Reading a nanobody interface on acetyl-coenzyme A synthetase

The surface covered by the binder is a largely greasy patch on bacterial acetyl-coenzyme A synthetase, the enzyme that makes acetyl-CoA from acetate. Leucines, isoleucines and alanines on its helices supply most of the contact area, while a strand and a neighboring loop add an aromatic ring, an arginine and an acidic residue at one edge. The binder is a nanobody, a single antibody domain that makes contact mainly through three loops, CDR1, CDR2 and CDR3. All structures and binding effects described here were computed by models, and none was measured in an experiment. Residues are numbered sequentially along each chain.

Target sequence: MGRIDDVLNVAGHRIGTAEVESALVSHPKVAEAAVVGRPDDLKGQALVAFVTVKGGVTADAKLREELRAHVAQEIGPVAKPDDIRFAEALPKTRSGKIMRRILKQIASGAEVKGDTTTLEDLNVLAKLAATGDE

Starting nanobody sequence: QVQLQESGGGLVQAGGSLRLSCAASGNINDGTLMGWYRQAPGKEREFVAGIYFNLTGYADSVKGRFTISRDNAKNTVYLQMNSLKPEDTAVYYCAAYSLRERRAYWGQGTQVTVSS

Computed backbone of the complex, before any changes:
């Protein structure tokens, strides 16, 4: 495998992000998935999934609930993602590594106002999109 | 393919406000990187503002004066421009970036002219 697995503490359960990602990708409508945690006052951490769909698939609320149910069936109810966010593509570096820092910032909903950090992140994504080749 | 149409440009006195709209056709959502750029005569196109999910970013020259927002129900991105200055005079372009295709889609542009 070679995938680094983050372990999240969800309502006292240890949940591997790679396991949830694999369950999501096993669904025939899903192309890629990345799972991150966000702080949660009751659970310790909440699961947030970022999902891209295969060509021709409509990414809507019905699919979101279908995917949540799929993960619950594959792993168990505690692993059901609290939120599923659809993306056109997962943000990746030139080497193909998913930029999880950006995803975690989106998932938390909180933005710590800094200097130019958010602008630098958006510029990186724009340049990666505009280059055409990697 | 995404098609973008800007609107809301015009002539305004310094200190005034305008709201630009960028209506998109095609499948876009919160997870589509969108941005506003501008180009003044004889200058290179420059970044103004960008939005990706709940993340927003602004060029230093417009921070505190311009606000980017998105209305997913209308498939539209907005640029609220306050406290306008003559230096803001430019053609404003909306862009949508496809990270998958590694390309940008551009609108036709809308002229903003700020008079003293």
């Amino acid at each position: 495998m070679g995938r680094i697995d983050d372990v999240l503490n969800v309502a006292g359960h240890r949940i591997g992000t790679a396991e949830v990602e694999s369950a999501l990708v096993s669904h025939p409508k899903v192309a890629e998935a990345a799972v991150v945690g966000r702080p949660d006052d009751l659970k310790g951490q909440a699961l947030v999934a970022f999902v891209t769909v295969k060509g021709g698939v409509t990414a809507d609320a019905k699919l979101r609930e279908e995917l949540r149910a799929h993960v619950a069936q594959e792993i168990g109810p505690v692993a059901k993602p609290d939120d599923i966010r659809f993306a056109e593509a997962l943000p990746k570096t030139r080497s193909g590594k998913i930029m999880r820092r950006i995803l975690k910032q989106i998932a938390s909903g909180a933005e710590v106002k800094g200097d130019t950090t958010t602008l630098e992140d958006l510029n990186v994504l724009a340049k990666l999109a505009a280059t055409g080749d990697e | 393919q995404v098609q973008l149409q800007e609107s809301g440009g015009g002539l305004v006195q310094a200190g005034g406000s305008l709201r630009l709209s960028c209506a998109a056709s095609g499948n876009i959502n919160d997870g589509t990187l969108m941005g506003w750029y501008r180009q003044a005569p004889g200058k290179e196109r420059e970044f103004v503002a960008g939005i990706y999910f709940n993340l927003t970013g602004y060029a230093d020259s417009v921070k505190g004066r311009f606000t980017i927002s998105r209305d997913n129900a209308k498939n539209t991105v907005y640029l609220q421009m306050n406290s306008l200055k003559p230096e803001d005079t430019a053609v404003y372009y909306c862009a949508a970036y496809s990270l998958r295709e590694r390309r940008a889609y551009w609108g036709q542009g809308t002229q903003v002219t700020v008079s003293s």

In the starting design, binder L33 (CDR1) packed against target L125 and A126. Y52, F53 and L55 (CDR2) gathered around target I106, and Y97 (CDR3) lay on target A126 and A129. Binder G31, S98, L99 and R100 all hydrogen-bonded to target E88. This was the first working design, and each variant below was compared with the working design of its moment.

The first variant carried two CDR3 edits, Y97W and R100P. It was predicted to be deleterious, and the working design stayed as it was. W97 kept target A126 and A129, added A130 and formed a side-chain hydrogen bond to the backbone of A126. P100, however, lost every contact R100 had made with target E88 and touched A89 instead. Giving up a positive charge beside an acidic residue may have outweighed the gains.

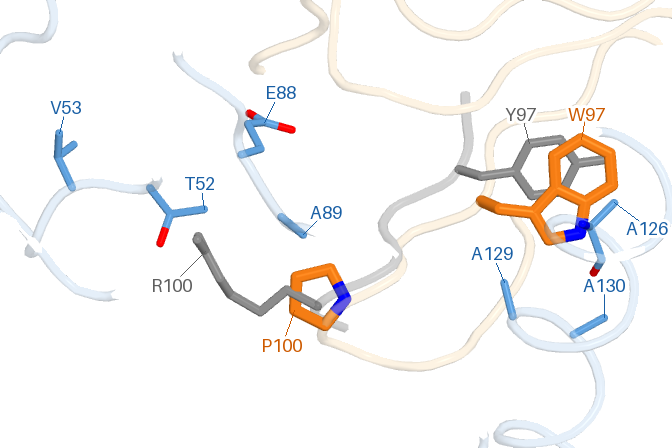
Close-up of Y97W and R100P, with the old side chains in gray, the new ones in orange and target residues including E88, A126, A129 and A130 in blue. Throughout, dashed lines are the polar contacts of just the one model drawn; a bond that most other predictions lack is treated as absent in the text.

Another variant joined G31I in CDR1 to R102Y in CDR3. The model scored it as strongly deleterious, so neither edit was kept. G31 and R102 had each formed a backbone-to-backbone hydrogen bond, with target E88 and G132 respectively. The variant's own placement was unreliable, so its new contacts cannot be read. Both edits added bulk, which may have crowded these close approaches.

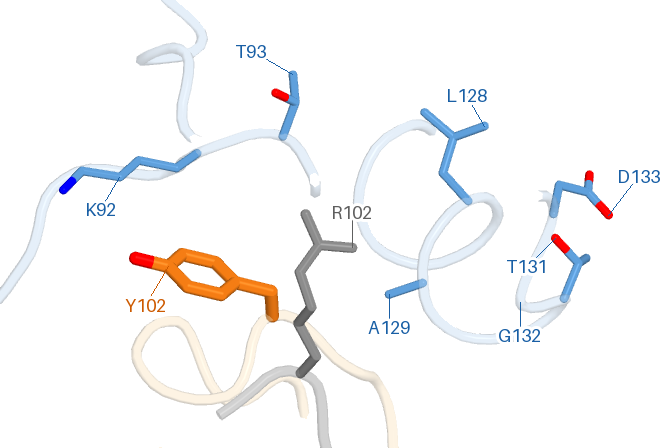
Close-up of R102Y, with target residues including L128, A129, G132 and D133.

Two CDR2 edits came together next, F53L and L55V. By the model, this variant was far less likely to bind, and it was set aside. F53 had packed on target F50, R85, A87 and I106, and L55 on Q105 and I106. No trustworthy pose emerged for the replacements. Both were smaller, so the likely cost was lost nonpolar contact, though the pair does not show which edit mattered more.

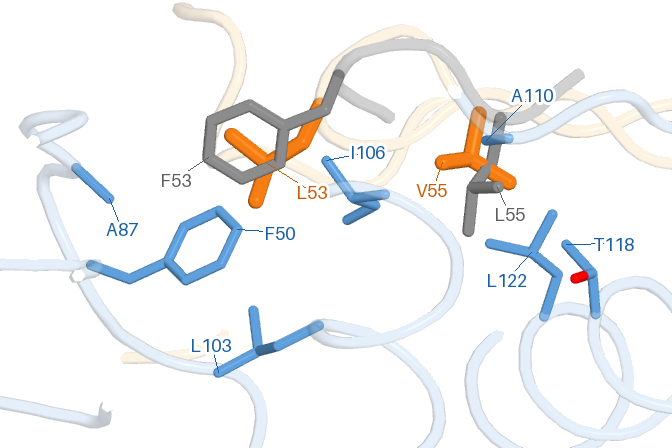
Close-up of F53L and L55V, with target residues including F50, A87, I106 and T118.

G50L in CDR2 was then paired with R102L in CDR3. The variant was predicted to be beneficial and became the working design. G50 had made only slight contact with target L122, whereas L50 packed on L122 and N123, and neighboring Y52 also reached L122. L102 lost the backbone hydrogen bond with target G132 and only grazed L128 and A129. The added nonpolar contact at 50 is a plausible reason, but the edits were not separated.

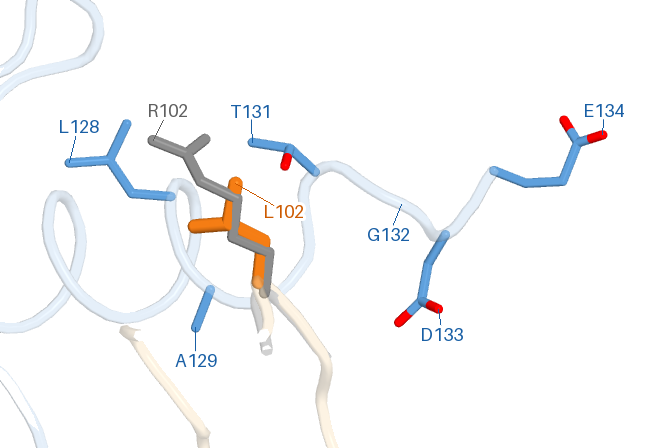
Close-up of R102L, with target residues including L128, A129, G132 and D133.

F53L appeared again, this time with L55H. The result was strongly deleterious by prediction, and the working design was unchanged. In that design F53 packed on target F50, R85, F86, A87 and I106, while L55 packed on I106, V112 and T118. The model could not place the variant with confidence. A smaller residue at 53 and a more polar one at 55 both seem poorly matched to these largely nonpolar surroundings.

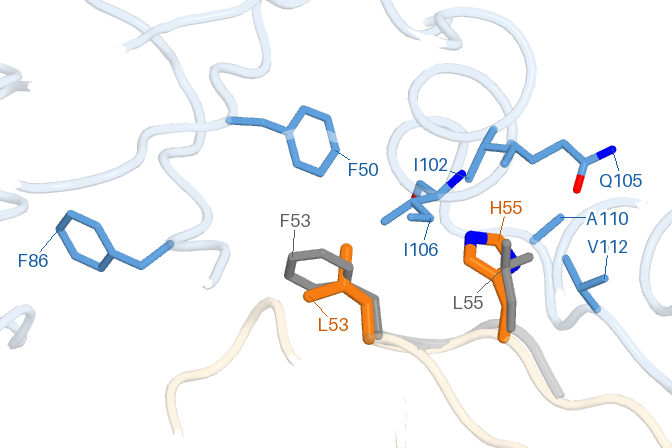
Close-up of F53L and L55H laid onto the earlier design's pose, with target residues including F50, F86, I106 and V112.

The next pair was L55D in CDR2 and S98M in CDR3. This variant, too, was much less likely to bind, by the model, and was not carried forward. L55 had sat against target I106, V112 and T118, and S98 had hydrogen-bonded to target E88. Where the new residues would settle remained unclear. D55 would put a negative charge in a mostly nonpolar site, and M98 could not replace a hydrogen bond made by the serine side chain.

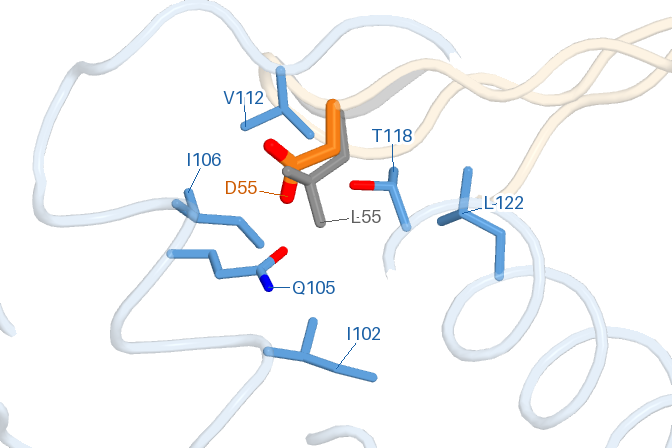
Close-up of L55D laid onto the earlier design's pose, with target residues including I102, I106, V112 and T118.

At the end of CDR2, T56K and G57A were made together. The model called the change neutral, and the working design was retained. T56 had formed backbone-to-backbone hydrogen bonds with target V112 and G114; K56 lost them and lay only near T118. A57 packed on target L119, and L55 gained I102 and Q105, but G31 lost its hydrogen bond with E88. Gains and losses may simply have balanced.

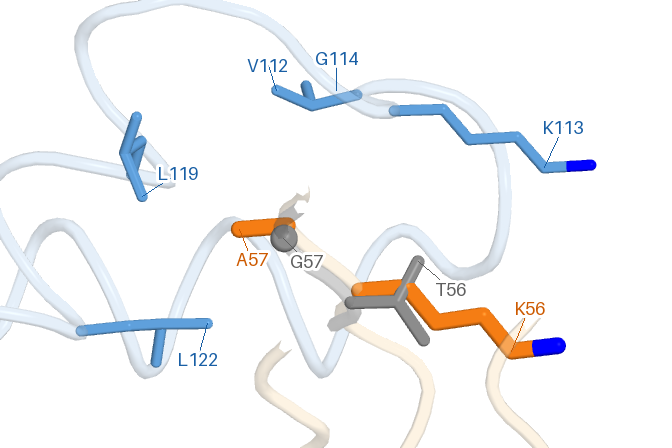
Close-up of T56K and G57A, with target residues V112, K113, G114, L119 and L122.

In CDR3, L99Y was combined with R100I, a variant predicted to be strongly deleterious and therefore dropped. Y99 still packed on target L125 and added A89 and P91, yet the backbone hydrogen bonds from 99 and 100 to target E88 both disappeared, as did the one from G31. I100 still touched E88, but without arginine's positive charge. Weaker pairing with that acidic residue is a reasonable explanation.

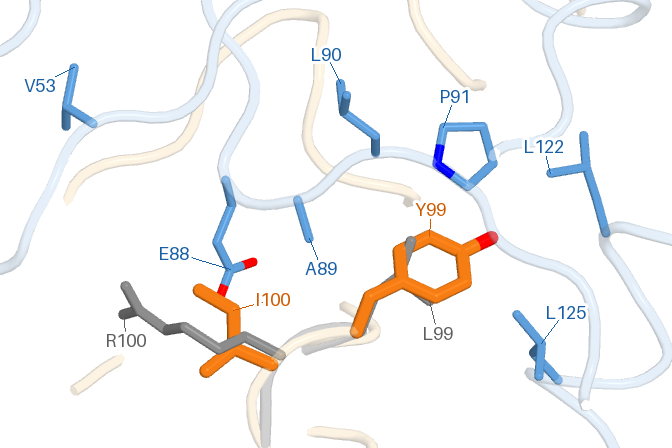
Close-up of L99Y and R100I, with target residues including E88, A89, P91 and L125.

N54K and L55R placed two positive charges side by side in CDR2. Predicted binding was far worse, and the working design stood. N54 had packed on target I106 and used its side chain to hydrogen-bond to the backbone of A110; L55 had packed on I106, V112 and T118. The replacements had no dependable placement. Charge at 55 probably suited this mainly nonpolar site badly, though N54K may have contributed.

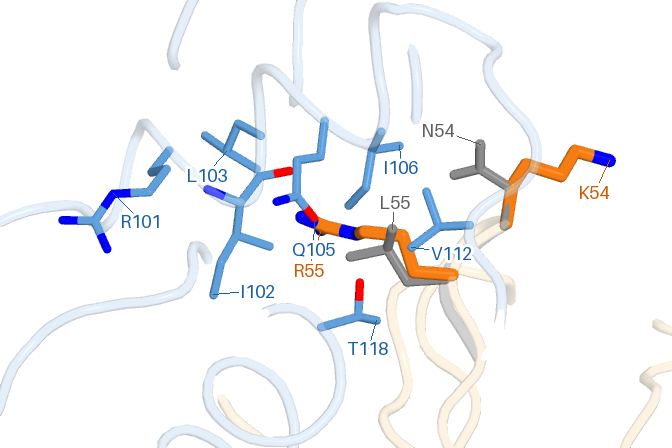
Close-up of N54K and L55R laid onto the earlier design's pose, with target residues including I102, Q105, I106 and V112.

Two small CDR3 residues were enlarged by S98R and A104F. The model judged the variant strongly deleterious, and it was rejected. S98 had hydrogen-bonded to target E88, and A104 had packed on target A130. The predicted pose was too uncertain to show what R98 or F104 would touch. An arginine might be expected to like E88, so charge alone does not account for the result; the added size may have been the problem.

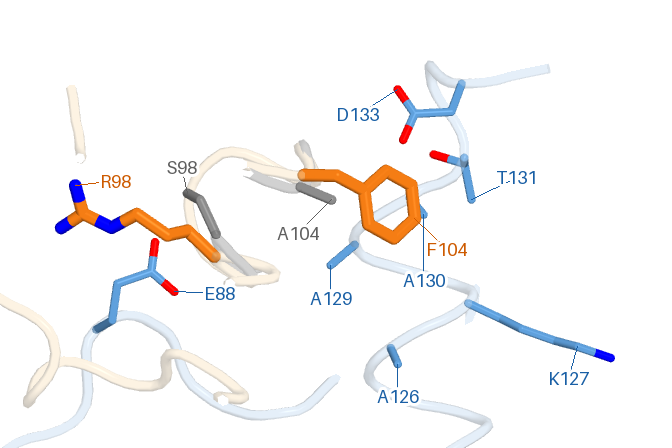
Close-up of S98R and A104F laid onto the earlier design's pose, with target residues including E88, A129, A130 and D133.

G31W and L33E were both in CDR1. Together they made binding much less likely, by the model, and were not adopted. W31 packed on target F50, A87 and L103 and its side chain hydrogen-bonded to the backbone of F86. E33 still touched L125 and A126, with a new hydrogen bond to the backbone of A126. Meanwhile F53 lost F50 and R85. New contacts did not rescue the variant, perhaps because E33 brought a charge to a nonpolar spot.

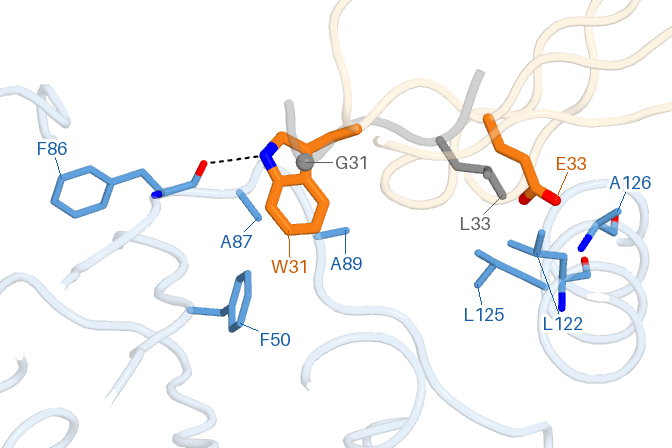
Close-up of G31W and L33E, with target residues including F50, F86, L125 and A126.

Y97F was paired with L102R, which restored the arginine of the starting design. This variant was predicted to be beneficial and became the new working design. F97 kept Y97's packing on target A126 and A129 while losing the polar hydroxyl, a sensible exchange beside alanines. R102 made only light contact with L128, A129 and G132. L55 also gained I102 and Q105. Credit must be shared between the two edits.

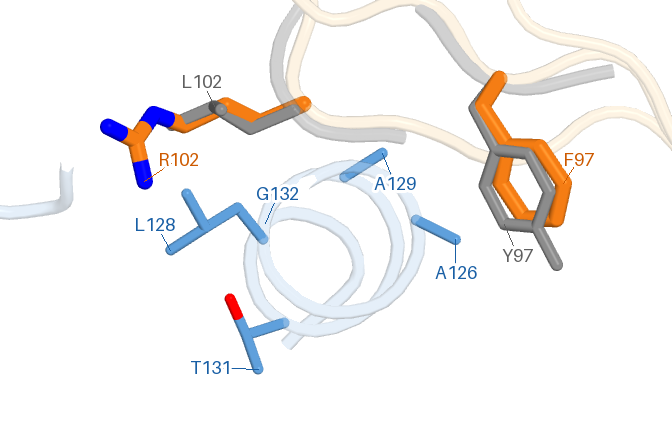
Close-up of Y97F and L102R, with target residues A126, L128, A129, T131 and G132.

N29F in CDR1 and F53W in CDR2 followed. The model favored the pair, and both edits were carried forward. N29 had made slight contact with target F86, whereas F29 packed on A87 and E88. W53 kept F50, R85 and I106 but gave up A87. N54's packing on I106 and R100's backbone hydrogen bond to E88 were lost. More aromatic surface at this edge may have compensated, but the share due to each edit is unknown.

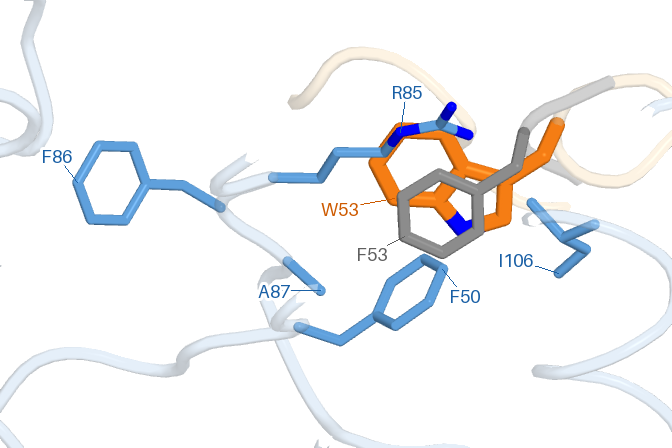
Close-up of F53W, with target residues F50, R85, F86, A87 and I106.

L50G and F97A both removed side-chain bulk, the first returning CDR2 to its starting glycine. The variant was predicted to be strongly deleterious, leaving the working design in place. G50 lost the packing of L50 on target L122 and N123, and A97 barely met A129 where F97 had packed on both A126 and A129. S98 also lost its hydrogen bond to E88. Reduced nonpolar contact fits the outcome.

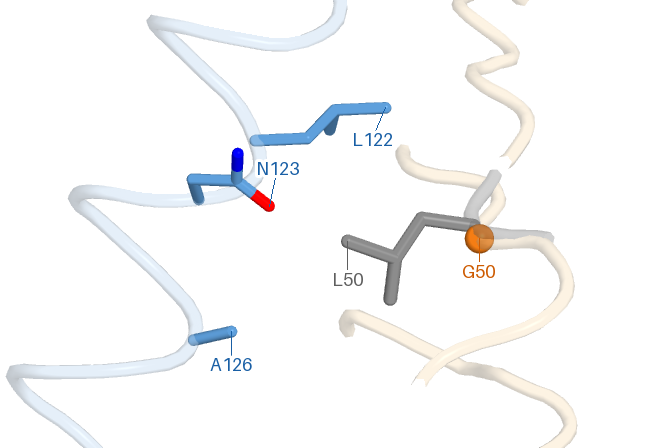
Close-up of L50G, with target residues L122, N123 and A126.

L33F in CDR1 came with Y52G in CDR2. By the model, the variant was far less likely to bind, and neither edit was accepted. L33 had packed on target L125 and A126, while Y52 had spanned P91, I102, I106, L122 and L125. The variant's contacts could not be assigned reliably. Removing the whole Y52 side chain would sacrifice a broad contact, but any separate effect of L33F is hidden.

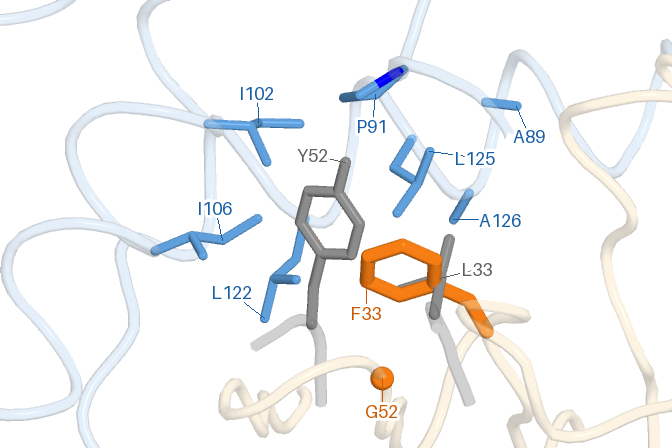
Close-up of L33F and Y52G, with target residues including P91, I106, L122 and L125.

F29Y and A104L were tried together. They were predicted to be neutral, so the working design did not change. Y29 kept target A87 and E88 and added F86, showing that the extra hydroxyl could be accommodated. A104's backbone hydrogen bond to target D133 was lost, while L104 packed on A130. One contact may have paid for the other.

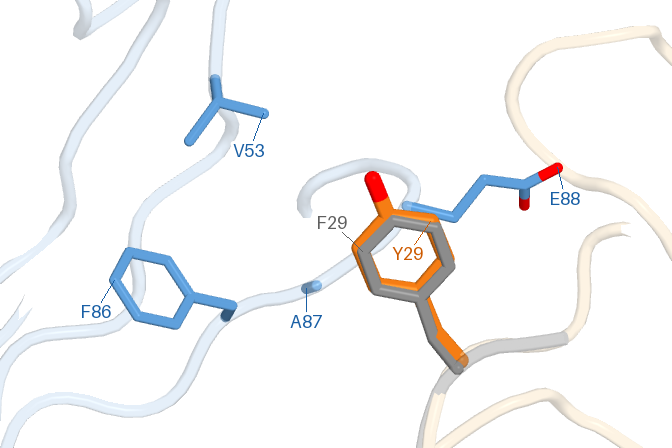
Close-up of F29Y, with target residues V53, F86, A87 and E88.

In CDR3, F97V was joined by R102H. The prediction was strongly deleterious, and the working design was kept. V97 still packed on target A129 but lost A126, as expected for a smaller side chain. H102 came near only L128, whereas R102 had lightly touched several residues around G132. F29 lost A87, and L99 lost its backbone hydrogen bond to E88.

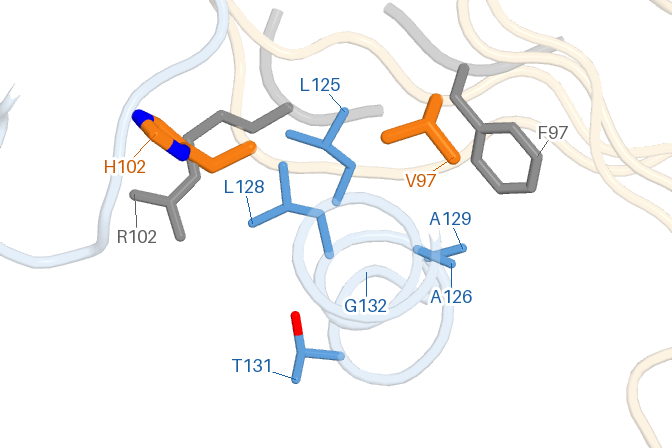
Close-up of F97V and R102H, with target residues including A126, L128, A129 and G132.

Y52N in CDR2 was combined with R102G in CDR3. The model rated this variant strongly deleterious, and it was not carried forward. Y52 had packed on target P91, I102, I106, L122 and L125; R102 had made light contacts from L128 to D133. No new contacts could be read with confidence. Asparagine is smaller and more polar than tyrosine, a poor exchange in such nonpolar company, although R102G may also have mattered.

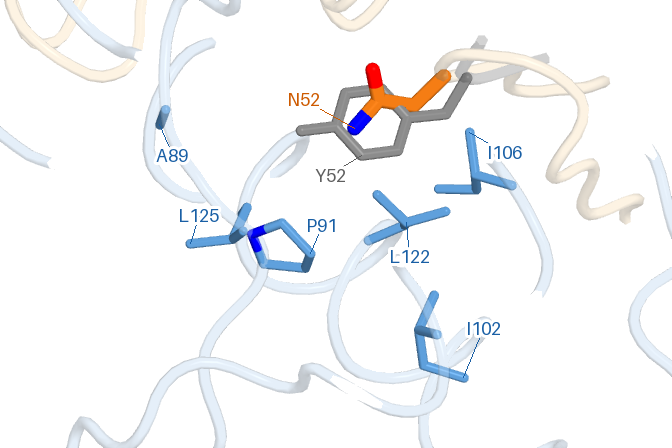
Close-up of Y52N, with target residues including P91, I102, I106, L122 and L125.

The best design overall was therefore the working design reached with N29F and F53W. It differs from the start by N29F, G50L, F53W and Y97F, with R102 back to its original identity, and the model considers it far more likely to bind than the starting design.

Best design sequence: QVQLQESGGGLVQAGGSLRLSCAASGNIFDGTLMGWYRQAPGKEREFVALIYWNLTGYADSVKGRFTISRDNAKNTVYLQMNSLKPEDTAVYYCAAFSLRERRAYWGQGTQVTVSS

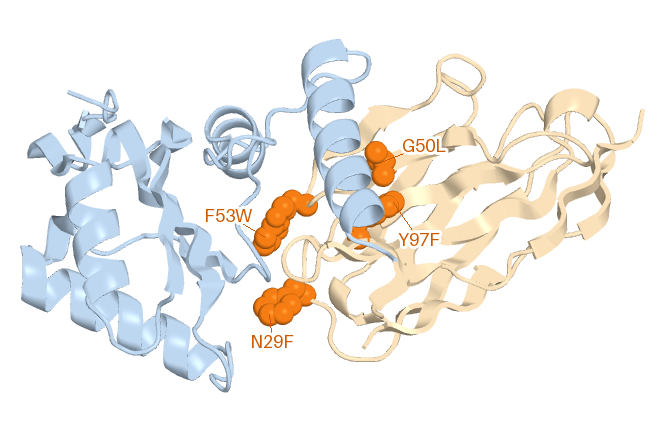
The whole complex, with the target in pale blue, the binder in pale orange and the side chains that differ from the starting design as orange spheres.

For this target, the predictions favor a broad nonpolar face with a few polar contacts at its edge. Binder L33, L50, Y52 and L55 cover target I102, I106, L122, L125 and A126, and they seem to need nonpolar or aromatic bulk. Every tested replacement for L33, Y52 or L55 sat in a strongly disfavored pair, including the charged choices at 33 and 55. Position 53 favors a large aromatic, F or W, over leucine. Position 97 favors phenylalanine beside target A126 and A129; tryptophan, valine and alanine all appeared in disfavored pairs. At 29, phenylalanine and tyrosine both seem acceptable against target A87 and E88.

Around target E88, the predictions favor keeping G31, S98, L99 and R100, since every pair that changed one of them fared worse. Position 102 remains unsettled, because leucine and arginine each appeared in a favored pair. What to avoid is charge in the nonpolar center, shrinking the large side chains there, and bulk at G31 or S98. Because edits were always made in pairs, these are well-supported leanings rather than proven effects of single residues.